Researcher: The target is cobalamin biosynthesis protein from Actinomycetes, possibly one domain of it.

Target sequence: MHTIHPVAGRPRLLLVAHGTRSSAGRRELGRVLVETRRRLGDVDCRLAWVDVQAPGPDRILADAVPTVVVPAFLARGYHVTEDVEGACDRAPGPVALAPHVGGEPEIVRALVQRLAEAGAVGAFGSDAVVLGAAGSRDESSQAETRALASALERVLGVPVSAGFASAAAPAVADAIAGFRERGHRRVAVATHLLAPGFFADRLAAAGADATSRPLGANPEIVDLIVRLYRENSAGLTASPNREFSTR

Starting minibinder sequence: MRKLSDKEIDKIALKLLKKAGFKDLENFFVFFKNDDGFELEGAILVGDIPEDKYDEEDDKVEAPIEKEYIAHIYKNGKLVKEKKVKLEDLLK

Predicted structure:
């Protein structure tokens, strides 16, 4: 049973990311938060982490402030589901959990923009692309990545296939080699990661002719987070006063 | 010019926040830019400096530590203060 609380003003945004030992990765998530706050204005915007570092989402949600939680994960996984959903279920105040930032149309556009930056699009660009992901033993996560590769292929007009840095087949290097065996001369990796770090380094070292930067604070990524916040804030802003206002 | 690790940059930012009188050191981000347009890409603090949470092989950034920078201090994604600093003063 759910009771809708009156909410005066706009709920807080909580962006939840994977903890990382990479300072470059932490800085990039900071930029994402800053740019998102700039777009949203007076919305309180916080960053929390699952694994590795503090603060976790439980700490932020403990104050019972109405919150839209946006997971900043590009691939759905068992760890993400349990950690973020659990924190939302335990929260003492109203919470709306948005879908994770993966597989959305903004992601395809961000991937194209990052490939263009790497010189991989156009007449002198790549004639095949590996969509490089961290990897997961979760088959639905693998399927999501392969569907995204198909969506990217439709936009780019060149073959695109998934390749993984760990935990799933094919490895990025094998996917690159497969394209070369089929006669493709210029093979790029599209980096399907939000931030720099261990997996981004492994994708960059895989031997492609070009490797795009992580998505980071790309305007499409910020647009996606803002859209998810807005789409999921409506249930937290419902108010009985709106039905009976006497002004 | 000095080569600065990511850990050193985060420590510079932490020292600045403490000197500026901030007590709740969660969810701060600090970006430095000097008058010549040189930008030190952000020093990001999400709580205390986690001494064991840095890659030992992090690239170092060469920065002119004796020049004046403007530090753009963000709390919870909002710009809360701009402060003129020299990085060399924060390295001591």
């Amino acid at each position: 049973m759910h009771t809708i609380h009156p909410v005066a003003g706009r709920p807080r945004l909580l962006l939840v990311a994977h903890g990382t030992r990479s300072s470059a990765g932490r800085r990039e998530l900071g930029r994402v938060l800053v740019e998102t706050r700039r777009r949203l204005g007076d919305v309180d915007c916080r960053l929390a982490w699952v694994d590795v570092q503090a603060p976790g989402p439980d700490r932020i949600l403990a104050d019972a402030v109405p919150t839209v939680v946006v997971p900043a994960f590009l691939a759905r996984g068992y760890h993400v589901t349990e950690d973020v959903e659990g924190a939302c279920d335990r929260a003492p105040g109203p919470v709306a959990l948005a879908p994770h930032v993966g597989g959305e149309p903004e992601i395809v556009r961000a991937l194209v923009q990052r490939l263009a930056e790497a010189g991989a699009v156009g007449a002198f660009g790549s004639d095949a692309v590996v969509l490089g992901a961290a990897g997961s033993r979760d088959e639905s996560s693998q399927a999501e990545t392969r569907a995204l590769a198909s969506a990217l292929e439709r936009v780019l007009g060149v073959p695109v296939s998934a390749g993984f840095a760990s935990a799933a087949a094919p490895a990025v290097a094998d996917a690159i080699a497969g394209f070369r065996e089929r006669g493709h001369r210029r093979v790029a990796v599209a980096t399907h990661l939000l931030a720099p770090g261990f997996f981004a380094d492994r994708l960059a070292a895989a031997g492609a002719d070009a490797t795009s930067r992580p998505l980071g604070a790309n305007p499409e990524i910020v647009d996606l987070i803002v859209r998810l916040y807005r789409e999921n804030s409506a249930g937290l802003t419902a108010s009985p006063n709106r039905e009976f206002s006497t002004r | 010019m000095r080569k600065l690790s990511d850990k050193e940059i985060d420590k510079i930012a932490l020292k600045l926040l403490k000197k500026a009188g901030f007590k709740d050191l969660e969810n701060f981000f600090v970006f430095f830019k000097n008058d010549d347009g040189f930008e030190l890409e952000g020093a990001i603090l999400v709580g205390d400096i986690p001494e064991d949470k840095y890659d030992e092989e992090d690239d170092k950034v060469e920065a002119p530590i004796e020049k004046e920078y403007i530090a753009h201090i963000y709390k919870n994604g909002k710009l809360v203060k701009e402060k003129k600093v020299k990085l060399e003063d924060l390295l001591k």

Modeller: All structures here are computed, and every effect on binding is predicted rather than measured.

Researcher: The first design has G77→Q. This binder loop glycine lies just within reach of target L33, V34, R37 and C45. What happens?

Modeller: It is a large predicted loss, with no reliable placement on the target. The site may lack room for a side chain, or the loop may need a backbone shape that glycine adopts easily.

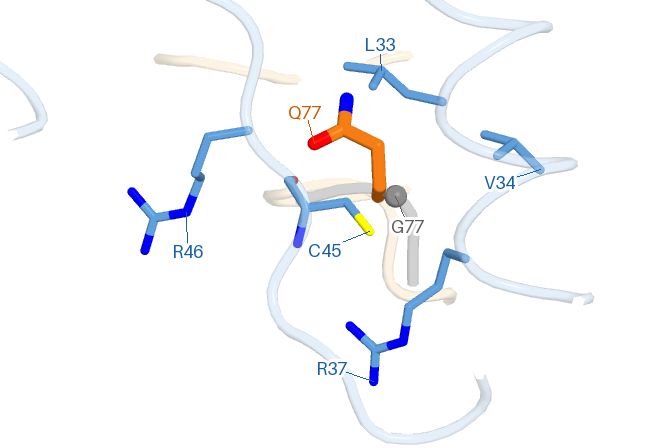
Binder G77→Q beside target L33, V34, R37 and C45, with the old side chain gray, the new one orange and target residues blue. Only one of the repeated predictions is pictured each time, with dashes for its possible hydrogen bonds; only those that persist from model to model count as bonds in the text.

Researcher: Binder F29 sits on a strand and rests against target G30 and L47. How does F29→D fare?

Modeller: It is far inferior by the score, and the binder's position becomes uncertain. Burying a charge against this nonpolar patch is probably costly.

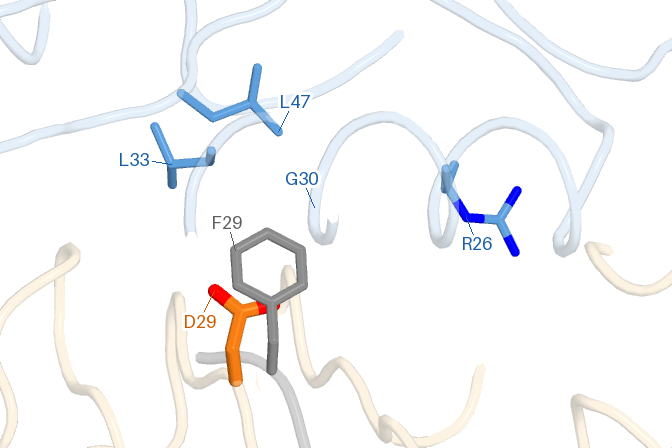
Binder F29→D with target R26, G30, L33 and L47.

Researcher: What about Y74→W? That strand tyrosine touches target V34 and hydrogen-bonds to target R38.

Modeller: That gives a predicted loss, with no dependable pose. The larger ring may fit poorly beside target V34, and it lacks tyrosine's hydroxyl.

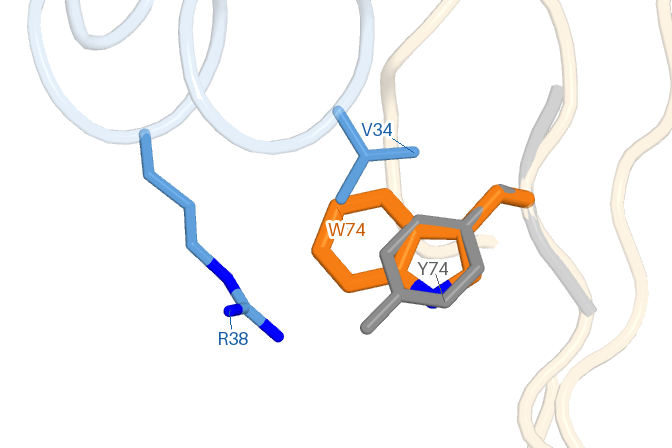
Binder Y74→W with target V34 and R38.

Researcher: Next, K53→Y comes with G77→R, at the same loop glycine. Binder K53, in another loop, lies near the like charge of target R21, makes a backbone hydrogen bond to target R26, and touches target V52 while hydrogen-bonding to its backbone.

Modeller: The pair is far inferior by the score and has no settled pose. Replacing the glycine could be enough to explain that, so the tyrosine cannot be judged separately.

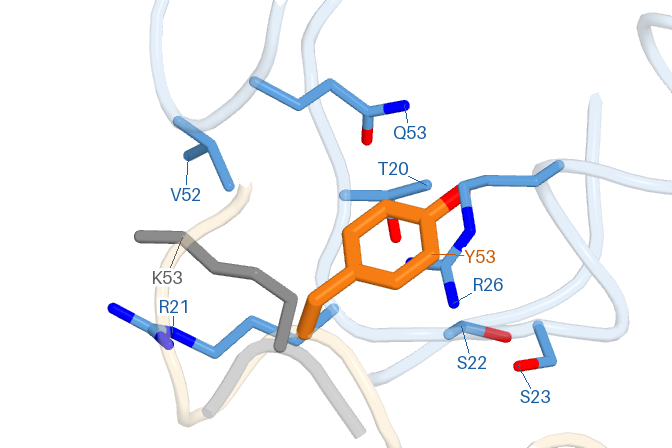
Binder K53→Y laid onto the earlier design's pose, near target R21, R26, V52 and Q53.

Researcher: Binder N76, in a loop, leans on target R46, and its backbone hydrogen-bonds to target R37. What does N76→V do?

Modeller: It brings a large predicted loss, and no trustworthy contacts emerge. Asparagine followed by glycine often forms a tight turn, which a β-branched valine may distort.

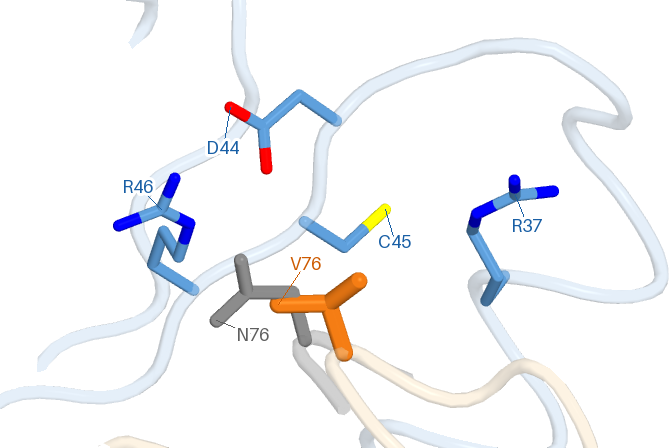
Binder N76→V with target R37, D44, C45 and R46.

Researcher: And F29→V, replacing the ring that lies on target G30 and L47?

Modeller: It is about level by the score, so the starting binder remains the baseline. The valine touches target G30 and V34, while binder N27 reaches target L47 and binder I49 reaches target R26. Binder K53 and Y74 lose their hydrogen bonds to the target. Given the aspartate result, nonpolar character seems to matter more here than an aromatic ring.

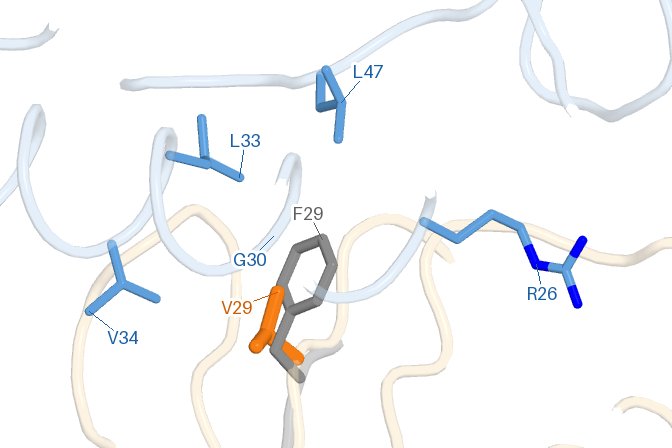
Binder F29→V with target G30, L33, V34 and L47.

Researcher: One design combines D6→P, F29→Y, F31→I and N76→V. Binder D6, in a helix, touches target S23 and forms a salt bridge with target R27. Binder F31, on a strand, touches target R31, and the other two have their original contacts.

Modeller: The predicted loss is large, and the binder cannot be placed with confidence. N76→V already does that alone, so the effects of the other changes are hidden.

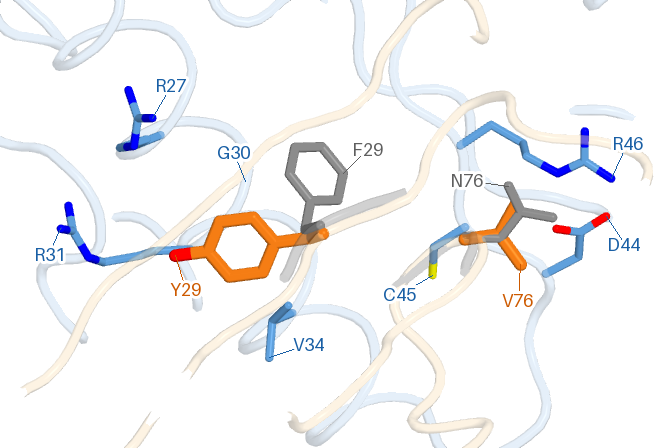
Binder N76→V and F29→Y with target R27, G30, V34 and R46.

Researcher: What about K53→L alone, replacing the lysine beside target R21, R26 and V52?

Modeller: It is superior by the score and becomes the baseline. Leucine keeps the backbone hydrogen bond to target R26 and settles against target Q53, although binder Y74 loses its hydrogen bond to target R38. The likely benefit is removing a positive charge near target R21 while keeping a side chain that packs well.

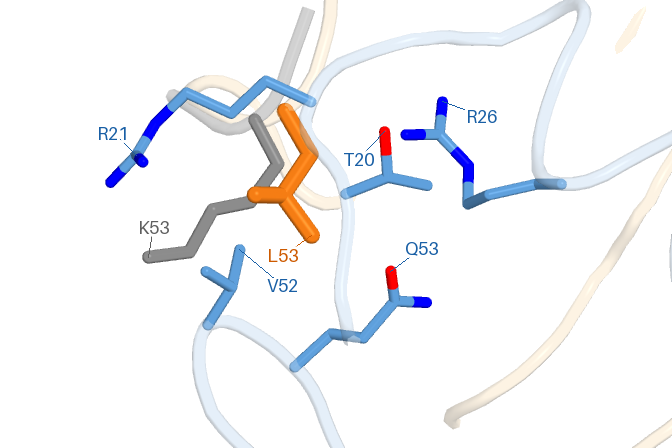
Binder K53→L with target R21, R26, V52 and Q53.

Researcher: Now G42→A with D55→P. The strand glycine grazes target R27, and the loop aspartate grazes target R21.

Modeller: The prediction is essentially unchanged, and neither change is kept. Both new residues stay at the margin of the interface, which may be why they are tolerated. Binder L45 gains a contact with target Q53.

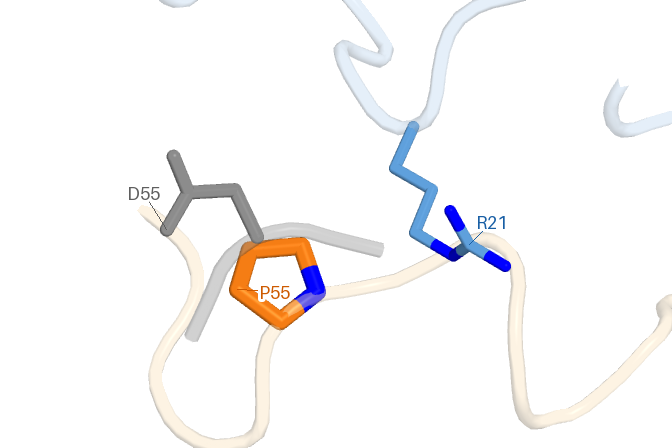
Binder D55→P with target R21.

Researcher: How about N76→D, at the asparagine that meets target R37 and R46?

Modeller: It is inferior by the score. Aspartate keeps both contacts and adds a salt bridge with target R46, while binder E41 gains packing against target R31. These contacts do not explain the loss.

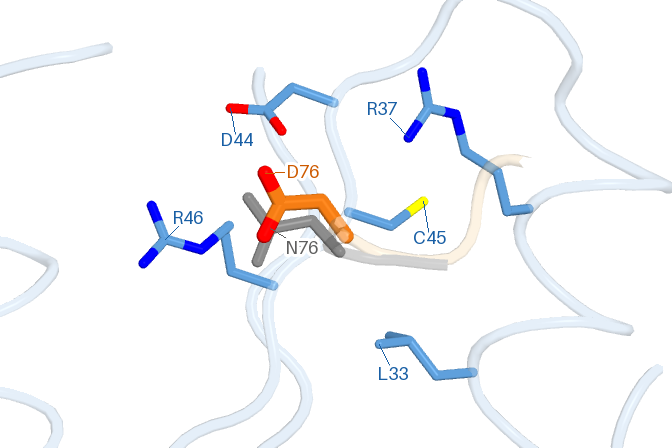
Binder N76→D with target L33, R37, C45 and R46.

Researcher: Binder K78, on a strand, lies against target R37, positive beside positive. What does K78→E give?

Modeller: A predicted loss. Glutamate keeps the packing and forms a salt bridge with target R37, so again the contacts offer no explanation. In general, an exposed salt bridge may not repay the cost of taking water away from its charges.

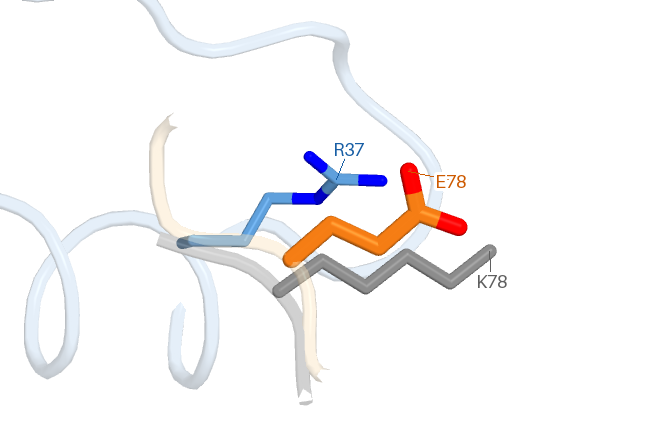
Binder K78→E with target R37.

Researcher: Consider K19→E, D36→E, A43→P and L53→K together. Binder K19, in a helix, and D36, in a loop, have no lasting target contact. The strand alanine brushes target R27, and the leucine meets target R26 and Q53.

Modeller: This design is inferior to the baseline by the score. The restored lysine only skims target R21 and V52, the proline skims target R26 and R27, and binder L45 loses its packing on target R26 and W49. Renewed charge repulsion or a strand disturbed by proline could be responsible.

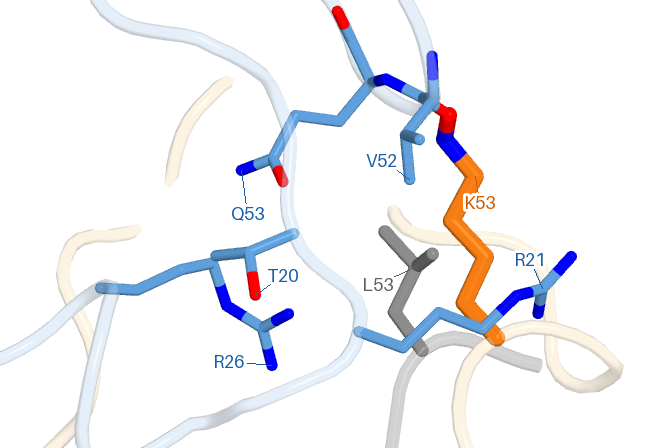
Binder L53→K with target R21, R26, V52 and Q53.

Researcher: What of L45→I with D55→N, both in loops? The leucine rests on target R26 and W49, while the aspartate hardly reaches target R21.

Modeller: There is no clear predicted gain or loss, so the baseline stands. Both replacements keep the same contacts, suggesting that this patch accepts either aliphatic shape.

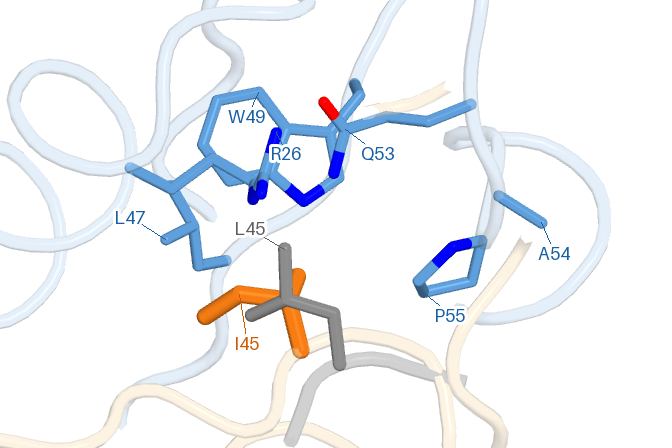
Binder L45→I with target R26, L47, W49 and Q53.

Researcher: Another design has K33→E, D36→E, G42→A and E88→K. Only the glycine touches the target, lightly, at R27. Binder K33 on a strand, D36 in a loop and E88 in a helix make no consistent contact.

Modeller: That is a predicted gain, and all four changes enter the baseline. The new alanine still only grazes target R27, but binder A43 now presses on target R26 and R27, and binder F29 adds target V34. The binder's sheet may sit a little differently. No single change can take the credit, and G42→A brings no gain when paired with D55→P.

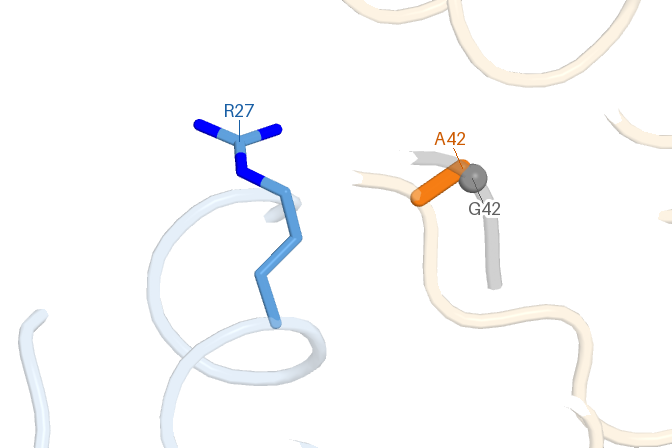
Binder G42→A with target R27.

Researcher: Then E41→D with L53→K? Binder E41, on a strand, touches target R27 and forms a salt bridge with target R31. Binder L53 now rests on target R21 and keeps its backbone bond to target R26.

Modeller: The result is far inferior by the score. Aspartate keeps the glutamate's contacts and adds a backbone hydrogen bond to target R27, while lysine hydrogen-bonds to target R26 and V52. Binder F29 comes away from target R27, R31 and V34, as binder F31 takes up the latter two and binder Y54 meets target S23. That rearrangement or the returning positive charge may outweigh the added bonds, but the two changes cannot be separated.

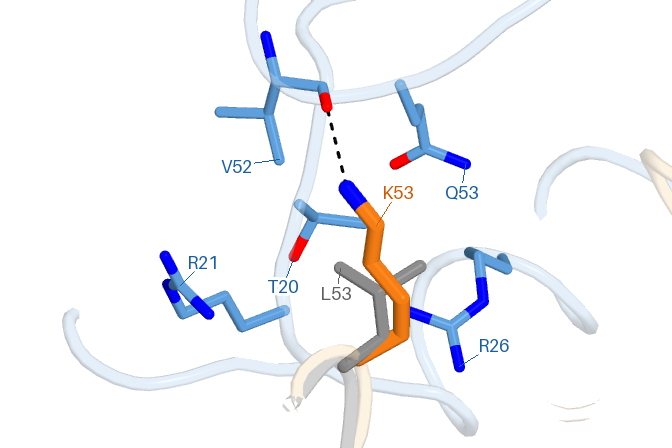
Binder L53→K with target T20, R21, R26 and V52.

Researcher: And L53→V with D55→N? The leucine contacts target R21 and R26, while the aspartate has no regular partner in this baseline.

Modeller: A predicted loss follows. Valine touches target R26 but lacks the backbone bond and the contact with target R21. Since D55→N appears harmless alongside L45→I, the shorter, β-branched valine is the likelier cause.

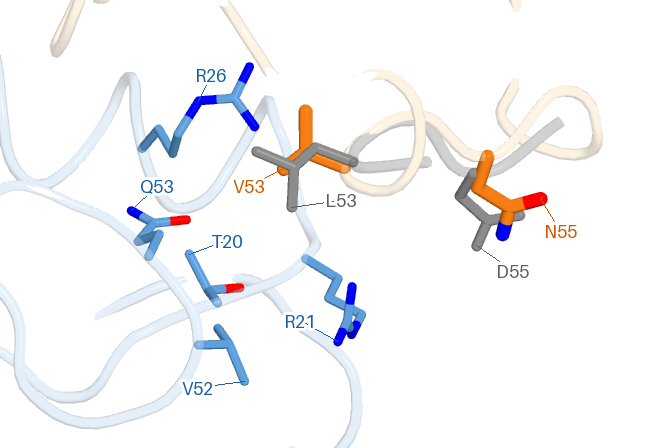
Binder L53→V and D55→N with target R21, R26, V52 and Q53.

Researcher: What about F31→M with P50→D? The strand phenylalanine now only brushes target R31, and the loop proline has no persistent target contact.

Modeller: The design is superior by the score, and both changes are kept. Neither new residue holds a target contact, but binder L53 regains its packing against target Q53. The effect is probably indirect, perhaps through loop shape or added negative charge toward an arginine-rich surface, and neither change is isolated.

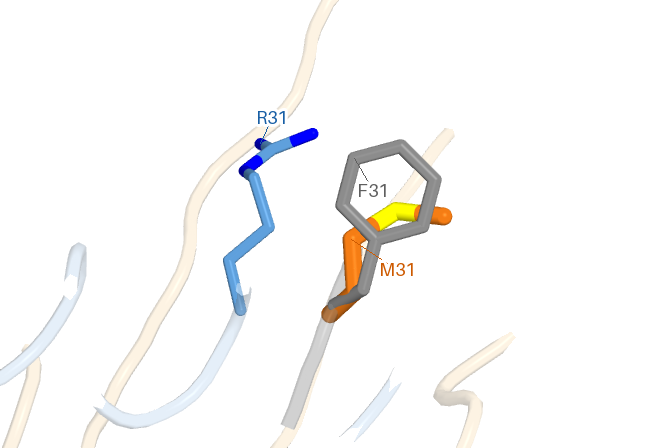
Binder F31→M with target R31.

Researcher: Which design is best overall?

Modeller: That last one, which is far superior to the start by the score and has a confidently predicted interface. It carries F31→M, K33→E, D36→E, G42→A, P50→D, L53 in place of K53, and E88→K.

Final sequence: MRKLSDKEIDKIALKLLKKAGFKDLENFFVMFENDEGFELEAAILVGDIDEDLYDEEDDKVEAPIEKEYIAHIYKNGKLVKEKKVKLKDLLK

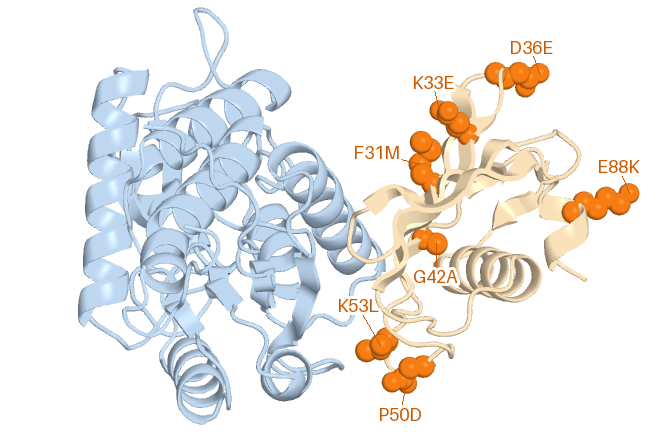
The whole final complex, with the target pale blue, the binder pale orange and side chains that differ from the start as orange spheres.

Researcher: So what does this target want from a binder?

Modeller: The predictions favor nonpolar packing on and between the target's many arginines. Binder F29 covers target R27, G30, R31 and V34 along a helix, and that position tolerates valine but not aspartate. Binder A43 lies on target R26 and R27. Binder L45, where isoleucine also serves, covers target R26, W49 and Q53. At binder position 53, leucine is favored over lysine and probably valine, touching target Q53 and bonding through its backbone to target R26. Against target V34, binder Y74 is preferred to tryptophan.

Acidic binder residues D6, E26 and E41 pair with target R27, R59 and R31 respectively, though none is changed in isolation. More salt bridges are not automatically better: those made by N76→D and K78→E both come with predicted losses. The predictions favor leaving binder N76, G77 and K78 intact beside target R37, and avoiding a bulky residue at binder position 77, valine at 76, a negative charge at 29 or a positive one at 53.